# A nanobody against a DUF1398 domain-containing protein, one mutant at a time

The target is a DUF1398 domain-containing protein from Actinomycetota: MSSAIENLQAAHERAAQLRPRAHGFPLVAEVLRQAGVNRYHHSIPSGTTLYLTDAGAVVMQADPVVSGMTDVAPWNRDALIAAIRTDQAGDTSYSQFTRSCWEAGVVNYDVDLSGRTCTYAGAGGEQYVESYPQVEVDQR

The starting binder is a nanobody, numbered sequentially along the chain: QVQLVESGGGLVQPRGSLRLSCAASGFTDDYILMSWYRQAPGKEREMVSTIFSNNGRTNYSDSVKGRFTISRDNAKNTVYLHMNSLKPEDTAVYYCNAIFPLRDPWGQGTQVTVSS

Predicted structure:
């Protein structure tokens, strides 16, 4: 197993140990950043995540969200924002969030851990960018 | 958020056993890491055990090593915590949590009580 895979696994395990004390995603993102993850890219239909790390690239392959031939919905920025706000309010499951993004025309998202941004992208080159807060993570 | 549903808690005698279940309700089963936590009265919530979705790698806190086993059923998208040789110190509300690419939902918790 490569050192990049070992680093990524260790970072997720560390995030799990720390989570009772801090917010969810911003904490996980900061722990990944400290472990050398620079950014990652998630393809919604395929369920594929590519992590770019100081120690090399790693693919995490989950089950595909879609199968067969399927159309990509037109980009709908307002629907995407609504899906994000509904999700932040705790009103949907993760599968509902991913489905809502897909139905709003989102094909992937990219997390830049240095800039603390999430970029949602459509098939026609459309983009919507949100930032997440910095959190302190101690080396306890 | 993903709805995580814990079950299997209850009252048990010392040295007894329980199996907790955590099922992710919803369409997708693309979690990265699923974890069990517990919180005893007056104490901070602590990690108990973790399991990775991709390769089943596990981790355990020192207080439960050798007594608890985490496992998963890929077909059901369910993670189990098999608790053996239970002690009164294991009395707590047990929570499951999952990390997804942009989400990390929590379950509502299930009570485990080991009589003293």
């Amino acid at each position: 197993m490569s050192s990049a895979i070992e680093n990524l696994q260790a970072a997720h395990e560390r995030a799990a140990q720390l989570r009772p004390r801090a917010h969810g995603f911003p904490l996980v993102a900061e722990v990944l950043r400290q472990a050398g993850v620079n950014r990652y890219h998630h393809s919604i239909p395929s369920g594929t995540t590519l992590y770019l790390t100081d120690a090399g690239a790693v693919v995490m392959q989950a089950d595909p969200v879609v199968s067969g031939m399927t159309d990509v919905a037109p980009w709908n920025r307002d629907a995407l924002i609504a899906a994000i706000r509904t999700d932040q309010a705790g009103d949907t499951s993760y599968s509902q969030f991913t489905r809502s993004c897909w139905e709003a025309g989102v094909v992937n998202y990219d997390v830049d851990l240095s800039g603390r941004t999430c970029t949602y992208a459509g098939a026609g080159g459309e983009q919507y960018v949100e930032s997440y807060p910095q959190v302190e993570v101690d080396q306890r | 958020q993903v709805q995580l549903v814990e079950s299997g808690g209850g009252l048990v005698q010392p040295r007894g056993s329980l199996r907790l279940s955590c099922a992710a309700s919803g369409f997708t089963d693309d979690y990265i890491l699923m974890s069990w936590y517990r919180q005893a009265p007056g104490k901070e919530r602590e990690m108990v055990s973790t399991i990775f979705s991709n390769n089943g790698r596990t981790n355990y806190s020192d207080s439960v090593k050798g007594r608890f086993t985490i496992s998963r059923d890929n077909a059901k998208n369910t993670v189990y915590l098999h608790m053996n040789s239970l002690k009164p110190e294991d009395t707590a509300v047990y929570y499951c949590n999952a990390i997804f690419p942009l989400r990390d939902p929590w379950g509502q918790g299930t009570q485990v009580t080991v009589s003293s």

All structures and binding outcomes described here are computed predictions; nothing has been measured.

## 1. L102->G

The L102->G mutant is predicted to bind far less strongly than the starting design, which remains the baseline. L102 sits in CDR3, where its side chain lies against the target's F25, Y109 and Y120. With glycine there, the model no longer gives a pose reliable enough to read contacts from. The likely reason is that glycine has no side chain to offer these aromatic residues.

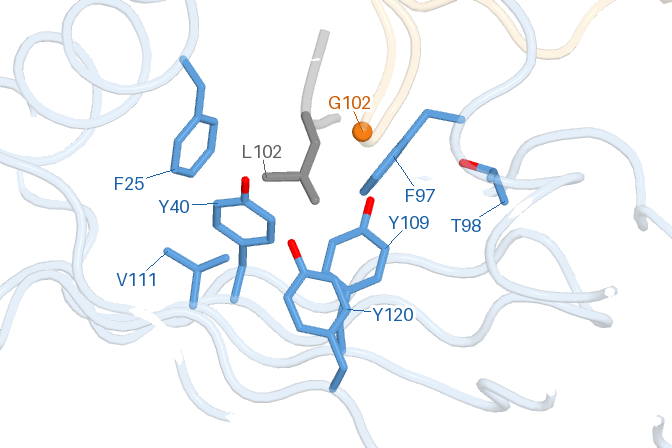
Close-up of L102->G near the target's F25, Y109 and Y120, with the old side chain in gray, the new one in orange and the target's residues in blue. These views use one predicted model apiece and draw its polar contacts as dashes; only those that persist from model to model count as bonds in the text.

## 2. F52->Q with L102->M

Versus the baseline, the mutant carrying F52->Q and L102->M is predicted to bind about equally well, and the baseline stays as it is. In CDR2, F52 lies against the target's Q9, H12 and E13. Q52 gives up H12 but hydrogen-bonds to E13 and to the backbone of Q9. In CDR3, M102 keeps L102's contacts with F25, Y109 and Y120 and adds F97 and C118. Elsewhere, the binder's Y37 loses the target's P20, and P101 loses Y109. A plausible reading is that methionine, also flexible and apolar, can stand in for leucine, though the pair is only tested together.

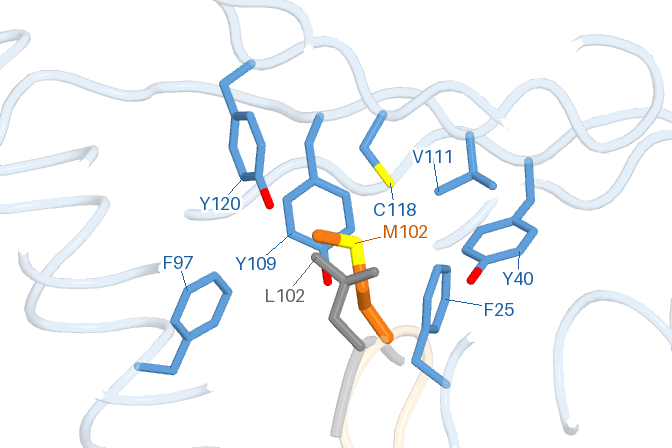
Close-up of L102->M beside the target's F25, F97, Y109, C118 and Y120.

## 3. F52->R with F100->V

Predicted affinity for the target following F52->R and F100->V, with the baseline as reference, decreases sharply, so neither substitution is kept. F52 touches the target's Q9, H12 and E13, while F100, in CDR3, stacks against Y94. The mutant yields no trustworthy pose, so its contacts can't be compared. Valine lacks the aromatic ring that F100 presents to Y94, which may contribute. Arginine might have been expected to suit E13, and nothing here shows why it doesn't help, or which substitution does the damage.

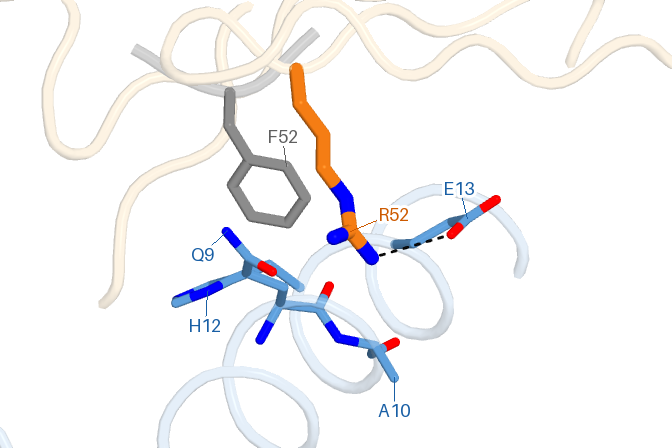
Close-up of F52->R near the target's Q9, H12 and E13.

## 4. T28->D with I99->T

Next is the binder carrying T28->D and I99->T, which is predicted to outperform the baseline and becomes the new one. T28, in CDR1, only grazes the target's S95, and D28 makes no lasting contact of its own. In CDR3, I99 rests on H12, R19 and V28; T99 exchanges that apolar contact for a hydrogen bond to R19. The binder's N55 also gains a hydrogen bond to Q9, and L102 reaches F97, while F100 and R103 both lose Y94. The gain may come from threonine's polar group suiting charged R19 better than isoleucine does, but the two substitutions aren't separated.

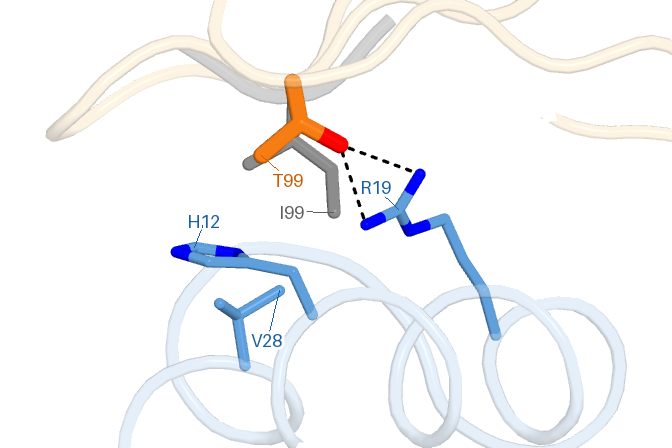
Close-up of I99->T near the target's H12, R19 and V28.

## 5. N55->D with L102->G

The target is predicted to associate far less readily with the N55->D, L102->G mutant than with the baseline, which is unchanged. Before the change, N55 in CDR2 hydrogen-bonds to the target's Q9, and L102 nestles among F25, F97, Y109 and Y120. Afterwards, no dependable pose emerges. The missing leucine side chain could account for this, since L102->G alone does similar harm in the starting design. What N55->D contributes can't be told.

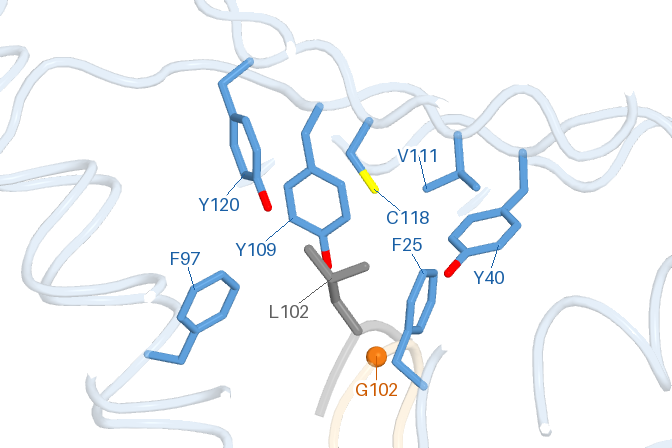
Close-up of L102->G near the target's F25, F97, Y109 and Y120.

## 6. S35->F

The S35->F mutant is predicted to bind far less strongly than the baseline, and S35 is retained. This CDR1 serine lies at the edge of the interface, with only marginal contact to the target's A16. The phenylalanine version gives no pose worth interpreting. The simplest inference is size: a large aromatic ring may not fit where a small serine does.

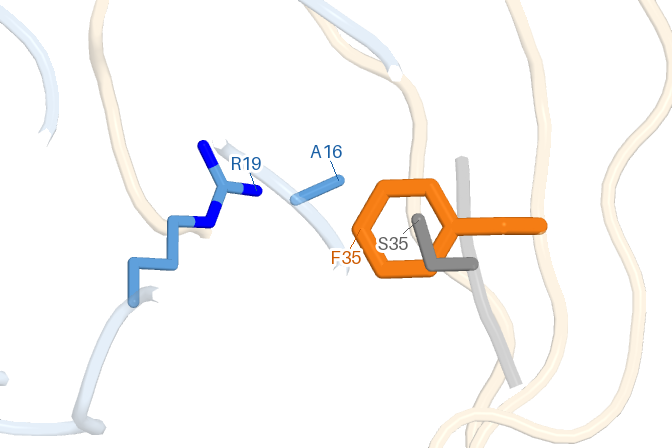
Close-up of S35->F near the target's A16 and R19.

## 7. F27->Q

Versus the baseline, F27->Q is predicted to bind better, and it is carried forward. F27, in CDR1, has only a glancing contact with the target's Q96, and Q27 does little more with S95 and R99. The larger change is next door, where the binder's D28 now hydrogen-bonds to S93, to S95 and to the backbone of S95. Against that, N55 loses its hydrogen bond to Q9, R45 loses P20 and R103 loses F97. Polar glutamine probably suits this polar stretch of the target better than phenylalanine, though its own contacts are too slight to prove it.

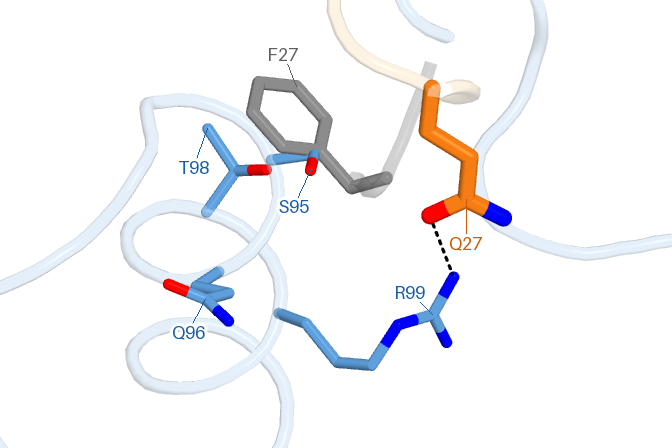
Close-up of F27->Q near the target's S95, Q96 and R99.

## 8. N97->P

Predicted affinity for the target following N97->P, with the baseline as reference, falls heavily, and N97 stays. This CDR3 asparagine both touches the target's R19 and hydrogen-bonds to it. P97 still touches R19, but the hydrogen bond is gone. Proline's side chain has no polar group to replace it, which is the likeliest explanation.

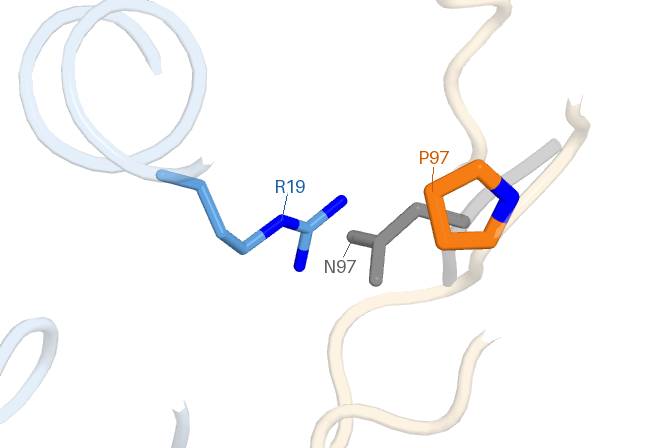
Close-up of N97->P beside the target's R19.

## 9. D29->N with N54->G and D104->E

Now comes the binder carrying D29->N, N54->G and D104->E, which is predicted to outperform the baseline and takes its place. In CDR1, D29 sits near the target's D63, one negative charge facing another; N29 hydrogen-bonds to D63 instead. In CDR2, G54 drops N54's hydrogen bond to Q9, but neighboring N55 makes one and R57 also contacts Q9. In CDR3, D104 forms a salt bridge with R19. E104 no longer shows that bridge, but it touches R19, F25 and V28 and hydrogen-bonds to the backbone of F25. Relief of the repulsion at D63 may help, though the three substitutions can't be ranked.

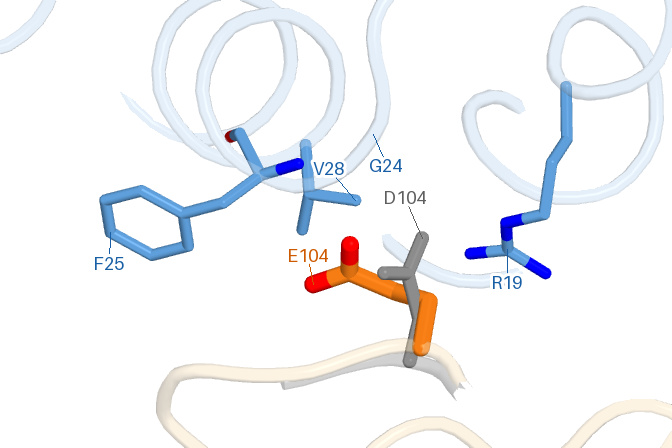
Close-up of D104->E near the target's R19, F25 and V28.

## 10. G26->Y with L102->V

The target is predicted to associate far less readily with the G26->Y, L102->V mutant than with the baseline, which stands. G26, in CDR1, has no lasting contact, whereas the backbone of Y26 hydrogen-bonds to the target's S95. In CDR3, V102 holds on to F25, F97 and Y109 but loses C118 and Y120. The binder's D28 also loses hydrogen bonds to S93 and to the backbone of S95. Valine's smaller side chain may fill the aromatic site less well, but these contacts don't fully explain so large a drop.

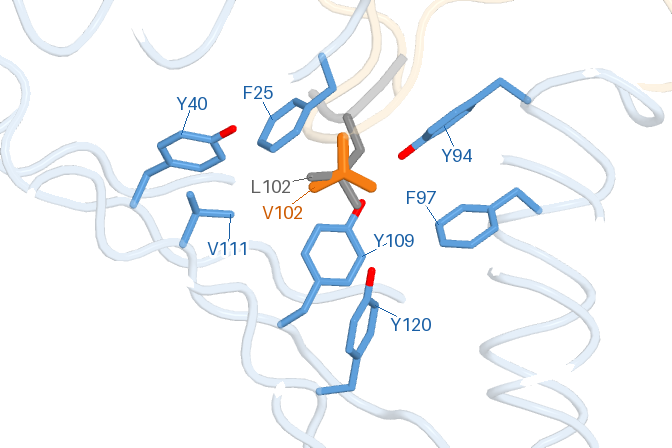
Close-up of L102->V near the target's F25, F97, Y109 and Y120.

## 11. Q27->M with N29->Y and F100->L

The mutant with Q27->M, N29->Y and F100->L is predicted to bind less strongly than the baseline, so none of the three is kept. In CDR1, M27 makes no lasting contact, and Y29 leaves its hydrogen bond to the target's D63 to lie against V65. In CDR3, L100 loses F100's contact with Y94. The binder's D28 also loses hydrogen bonds around S93 and S95. The missing aromatic partner for Y94 is one possible cause, but the blame can't be divided.

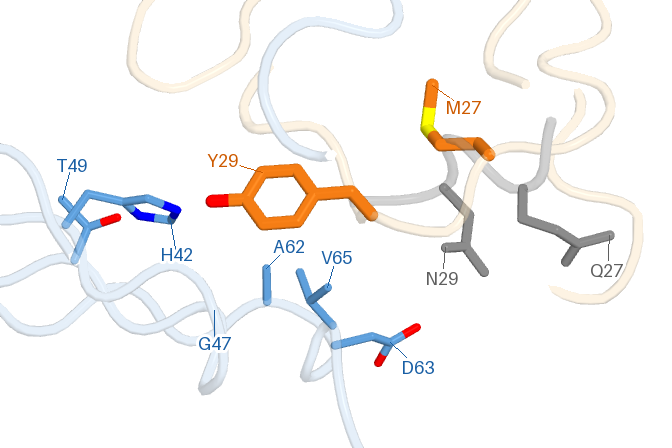
Close-up of N29->Y and Q27->M near the target's D63 and V65, with the old binder laid onto the new pose.

## 12. D28->G with R57->K

Versus the baseline, the mutant with D28->G and R57->K is predicted to bind better, and it becomes the new baseline. In CDR1, D28 has hydrogen bonds to the target's S93 and S95; G28 gives them all up and merely comes near D63. In CDR2, K57 keeps R57's salt bridge with E13 but not its contact with Q9. Elsewhere, the binder's Q1 gains a backbone-to-backbone hydrogen bond with D91, and Q27 gains one to the backbone of P64. The contacts don't clearly explain the gain, although removing a negative charge near acidic D63 may help.

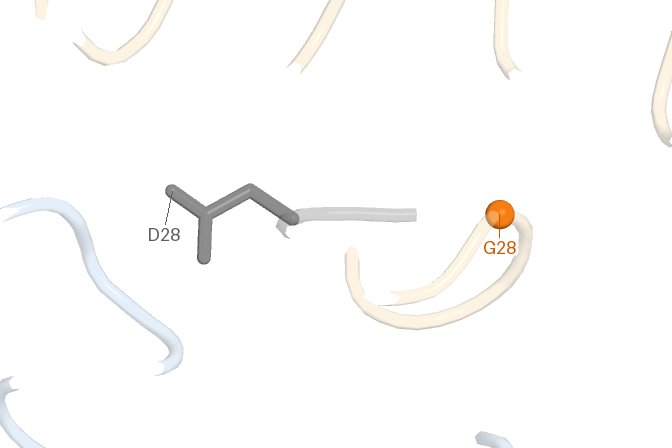
Close-up of D28->G with the old binder laid onto the new pose, where no target residue is close enough to be drawn.

## 13. P101->N with L102->F

Predicted affinity for the target following P101->N and L102->F, with the baseline as reference, drops steeply, and both CDR3 residues are restored. P101 offers a backbone hydrogen bond to the target's Y40 and touches Y94 and Y109. N101 keeps Y94 and hydrogen-bonds to Y51, but loses the other two. F102 finds no lasting contact in place of L102's F25, Y109, C118 and Y120. Phenylalanine may be too bulky for leucine's site, though P101->N could share the blame.

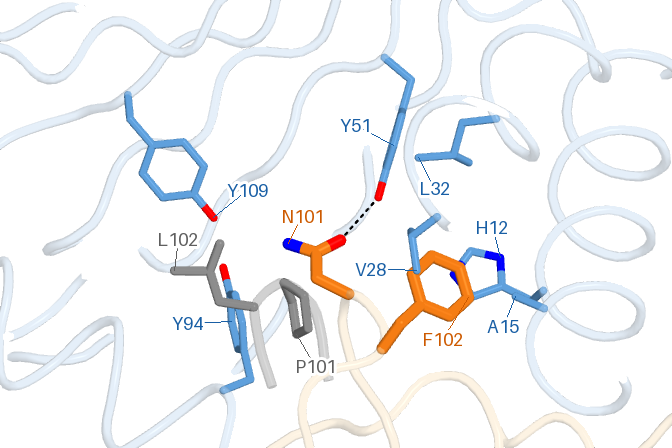
Close-up of L102->F and P101->N near the target's Y51, Y94 and Y109, with the old binder laid onto the new pose.

## 14. I32->L

The binder carrying I32->L is next, and it is predicted roughly to match the baseline, which is left unchanged. I32, in CDR1, rests on the target's H12, while L32 turns to M60. The binder's Q27 loses its hydrogen bond to the backbone of P64. Isoleucine and leucine are similar in size and both apolar, which probably explains the small effect.

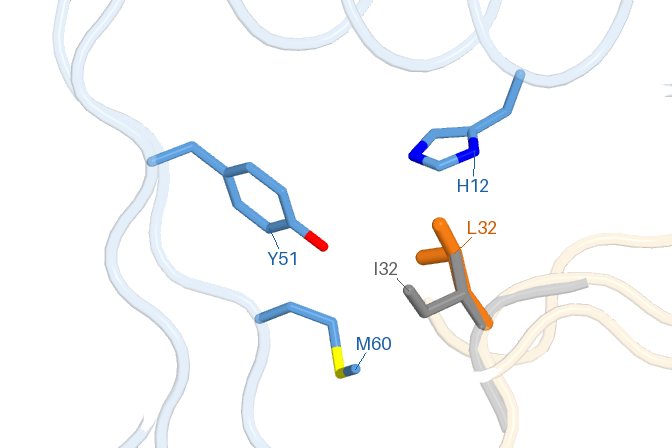
Close-up of I32->L near the target's H12, Y51 and M60.

## 15. I32->Y with F100->Y and R103->I

The target is predicted to associate far less readily with the I32->Y, F100->Y, R103->I mutant than with the baseline, which holds. Y32 keeps the target's H12, adds M60 and hydrogen-bonds to Y51, and Y100 keeps Y94. In CDR3, R103 forms a salt bridge with D87; I103 still touches D87 and Y94, but the bridge is gone. Isoleucine carries no charge to pair with D87, a plausible main cause, although the three changes are never tested apart.

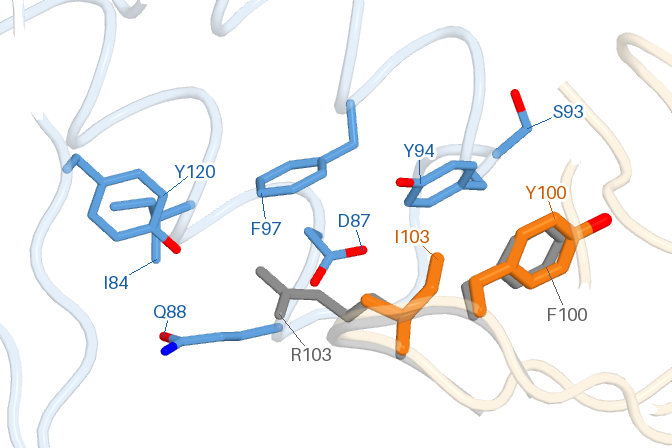
Close-up of R103->I and F100->Y near the target's D87 and Y94.

## 16. P101->E with L102->W

The P101->E, L102->W mutant is predicted to bind far less strongly than the baseline, and neither substitution is kept. The whole pose shifts. E101 hydrogen-bonds to the target's Y40 through its side chain, but P101's contacts with Y94 and Y109 disappear. W102 leaves L102's site altogether and lies against H12, A15, A16, R19 and V28. The binder's D30 also ends up near D63, negative beside negative. Tryptophan is probably too large for leucine's place, with E101's share unknown.

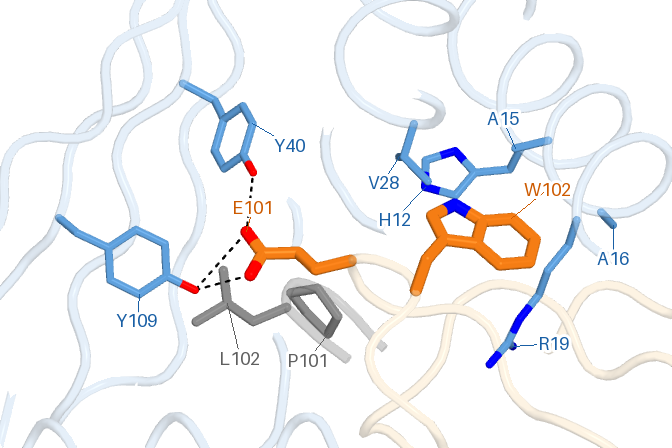
Close-up of L102->W and P101->E near the target's H12, R19, V28 and Y40, with the old binder laid onto the new pose.

## 17. K57->I with P101->A

Versus the baseline, the mutant with K57->I and P101->A is predicted to bind far worse, and it is set aside. K57's salt bridge with the target's E13 is lost, as I57 only brushes M1 and Q9. A101 preserves the backbone hydrogen bond to Y40 and the contact with Y109, but loses Y94. Isoleucine has no charge to answer E13, which may matter most, though P101->A isn't tested alone.

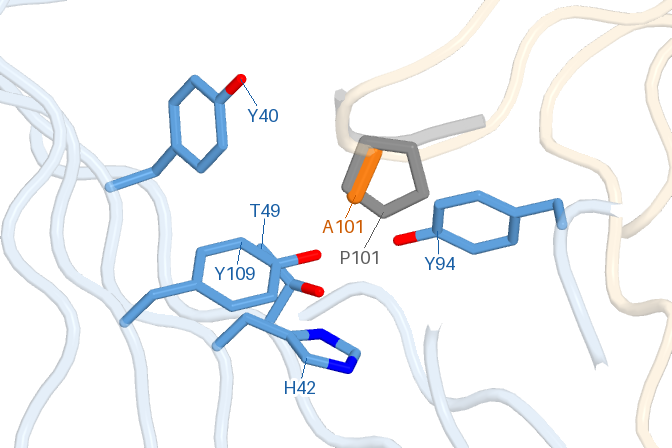
Close-up of P101->A near the target's Y40, Y94 and Y109.

## The best design and what this target wants

The best design overall is the mutant that gained D28->G and R57->K, and it is predicted to bind far better than the starting nanobody: QVQLVESGGGLVQPRGSLRLSCAASGQGNDYILMSWYRQAPGKEREMVSTIFSGNGKTNYSDSVKGRFTISRDNAKNTVYLHMNSLKPEDTAVYYCNATFPLREPWGQGTQVTVSS

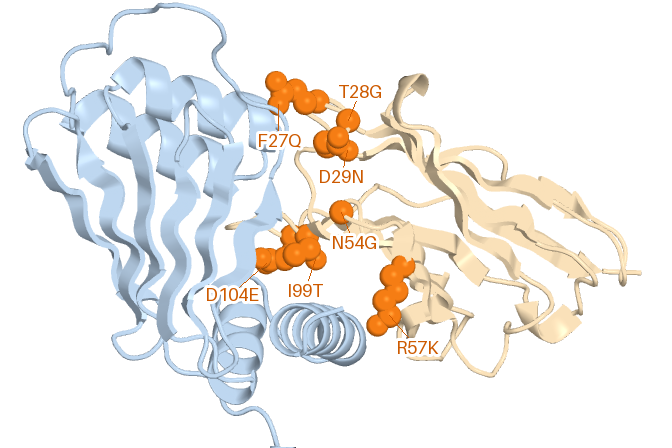
The whole final complex, with the target in pale blue, the binder in pale orange and the side chains that differ from the start as orange spheres.

The predictions favor a CDR3 built around position 102, which wants a mid-sized, flexible apolar side chain among the target's F25, Y109, C118 and Y120. Leucine serves best and methionine appears tolerated. Glycine is to be avoided; valine, phenylalanine and tryptophan also fare badly, though always alongside another substitution. Proline at 101 looks worth keeping, since every mutant that replaces it does far worse, again never alone.

Around the target's R19, polar side chains are favored: asparagine at 97, where proline costs the hydrogen bond, and threonine at 99. Glutamate at 104 belongs to the best design too. Charge pairing appears to matter at two further places: arginine or lysine at 57 faces E13, and arginine at 103 faces D87. Apolar replacements at both coincide with large predicted losses. Position 100 seems to want an aromatic ring against Y94, and phenylalanine is the safe choice.

In CDR1, the predictions favor glutamine at 27, glycine at 28 and asparagine at 29, with no added negative charge near D63. Position 32 accepts isoleucine or leucine, and position 35 should stay small. In CDR2, position 52 takes phenylalanine and probably glutamine, while arginine there is doubtful.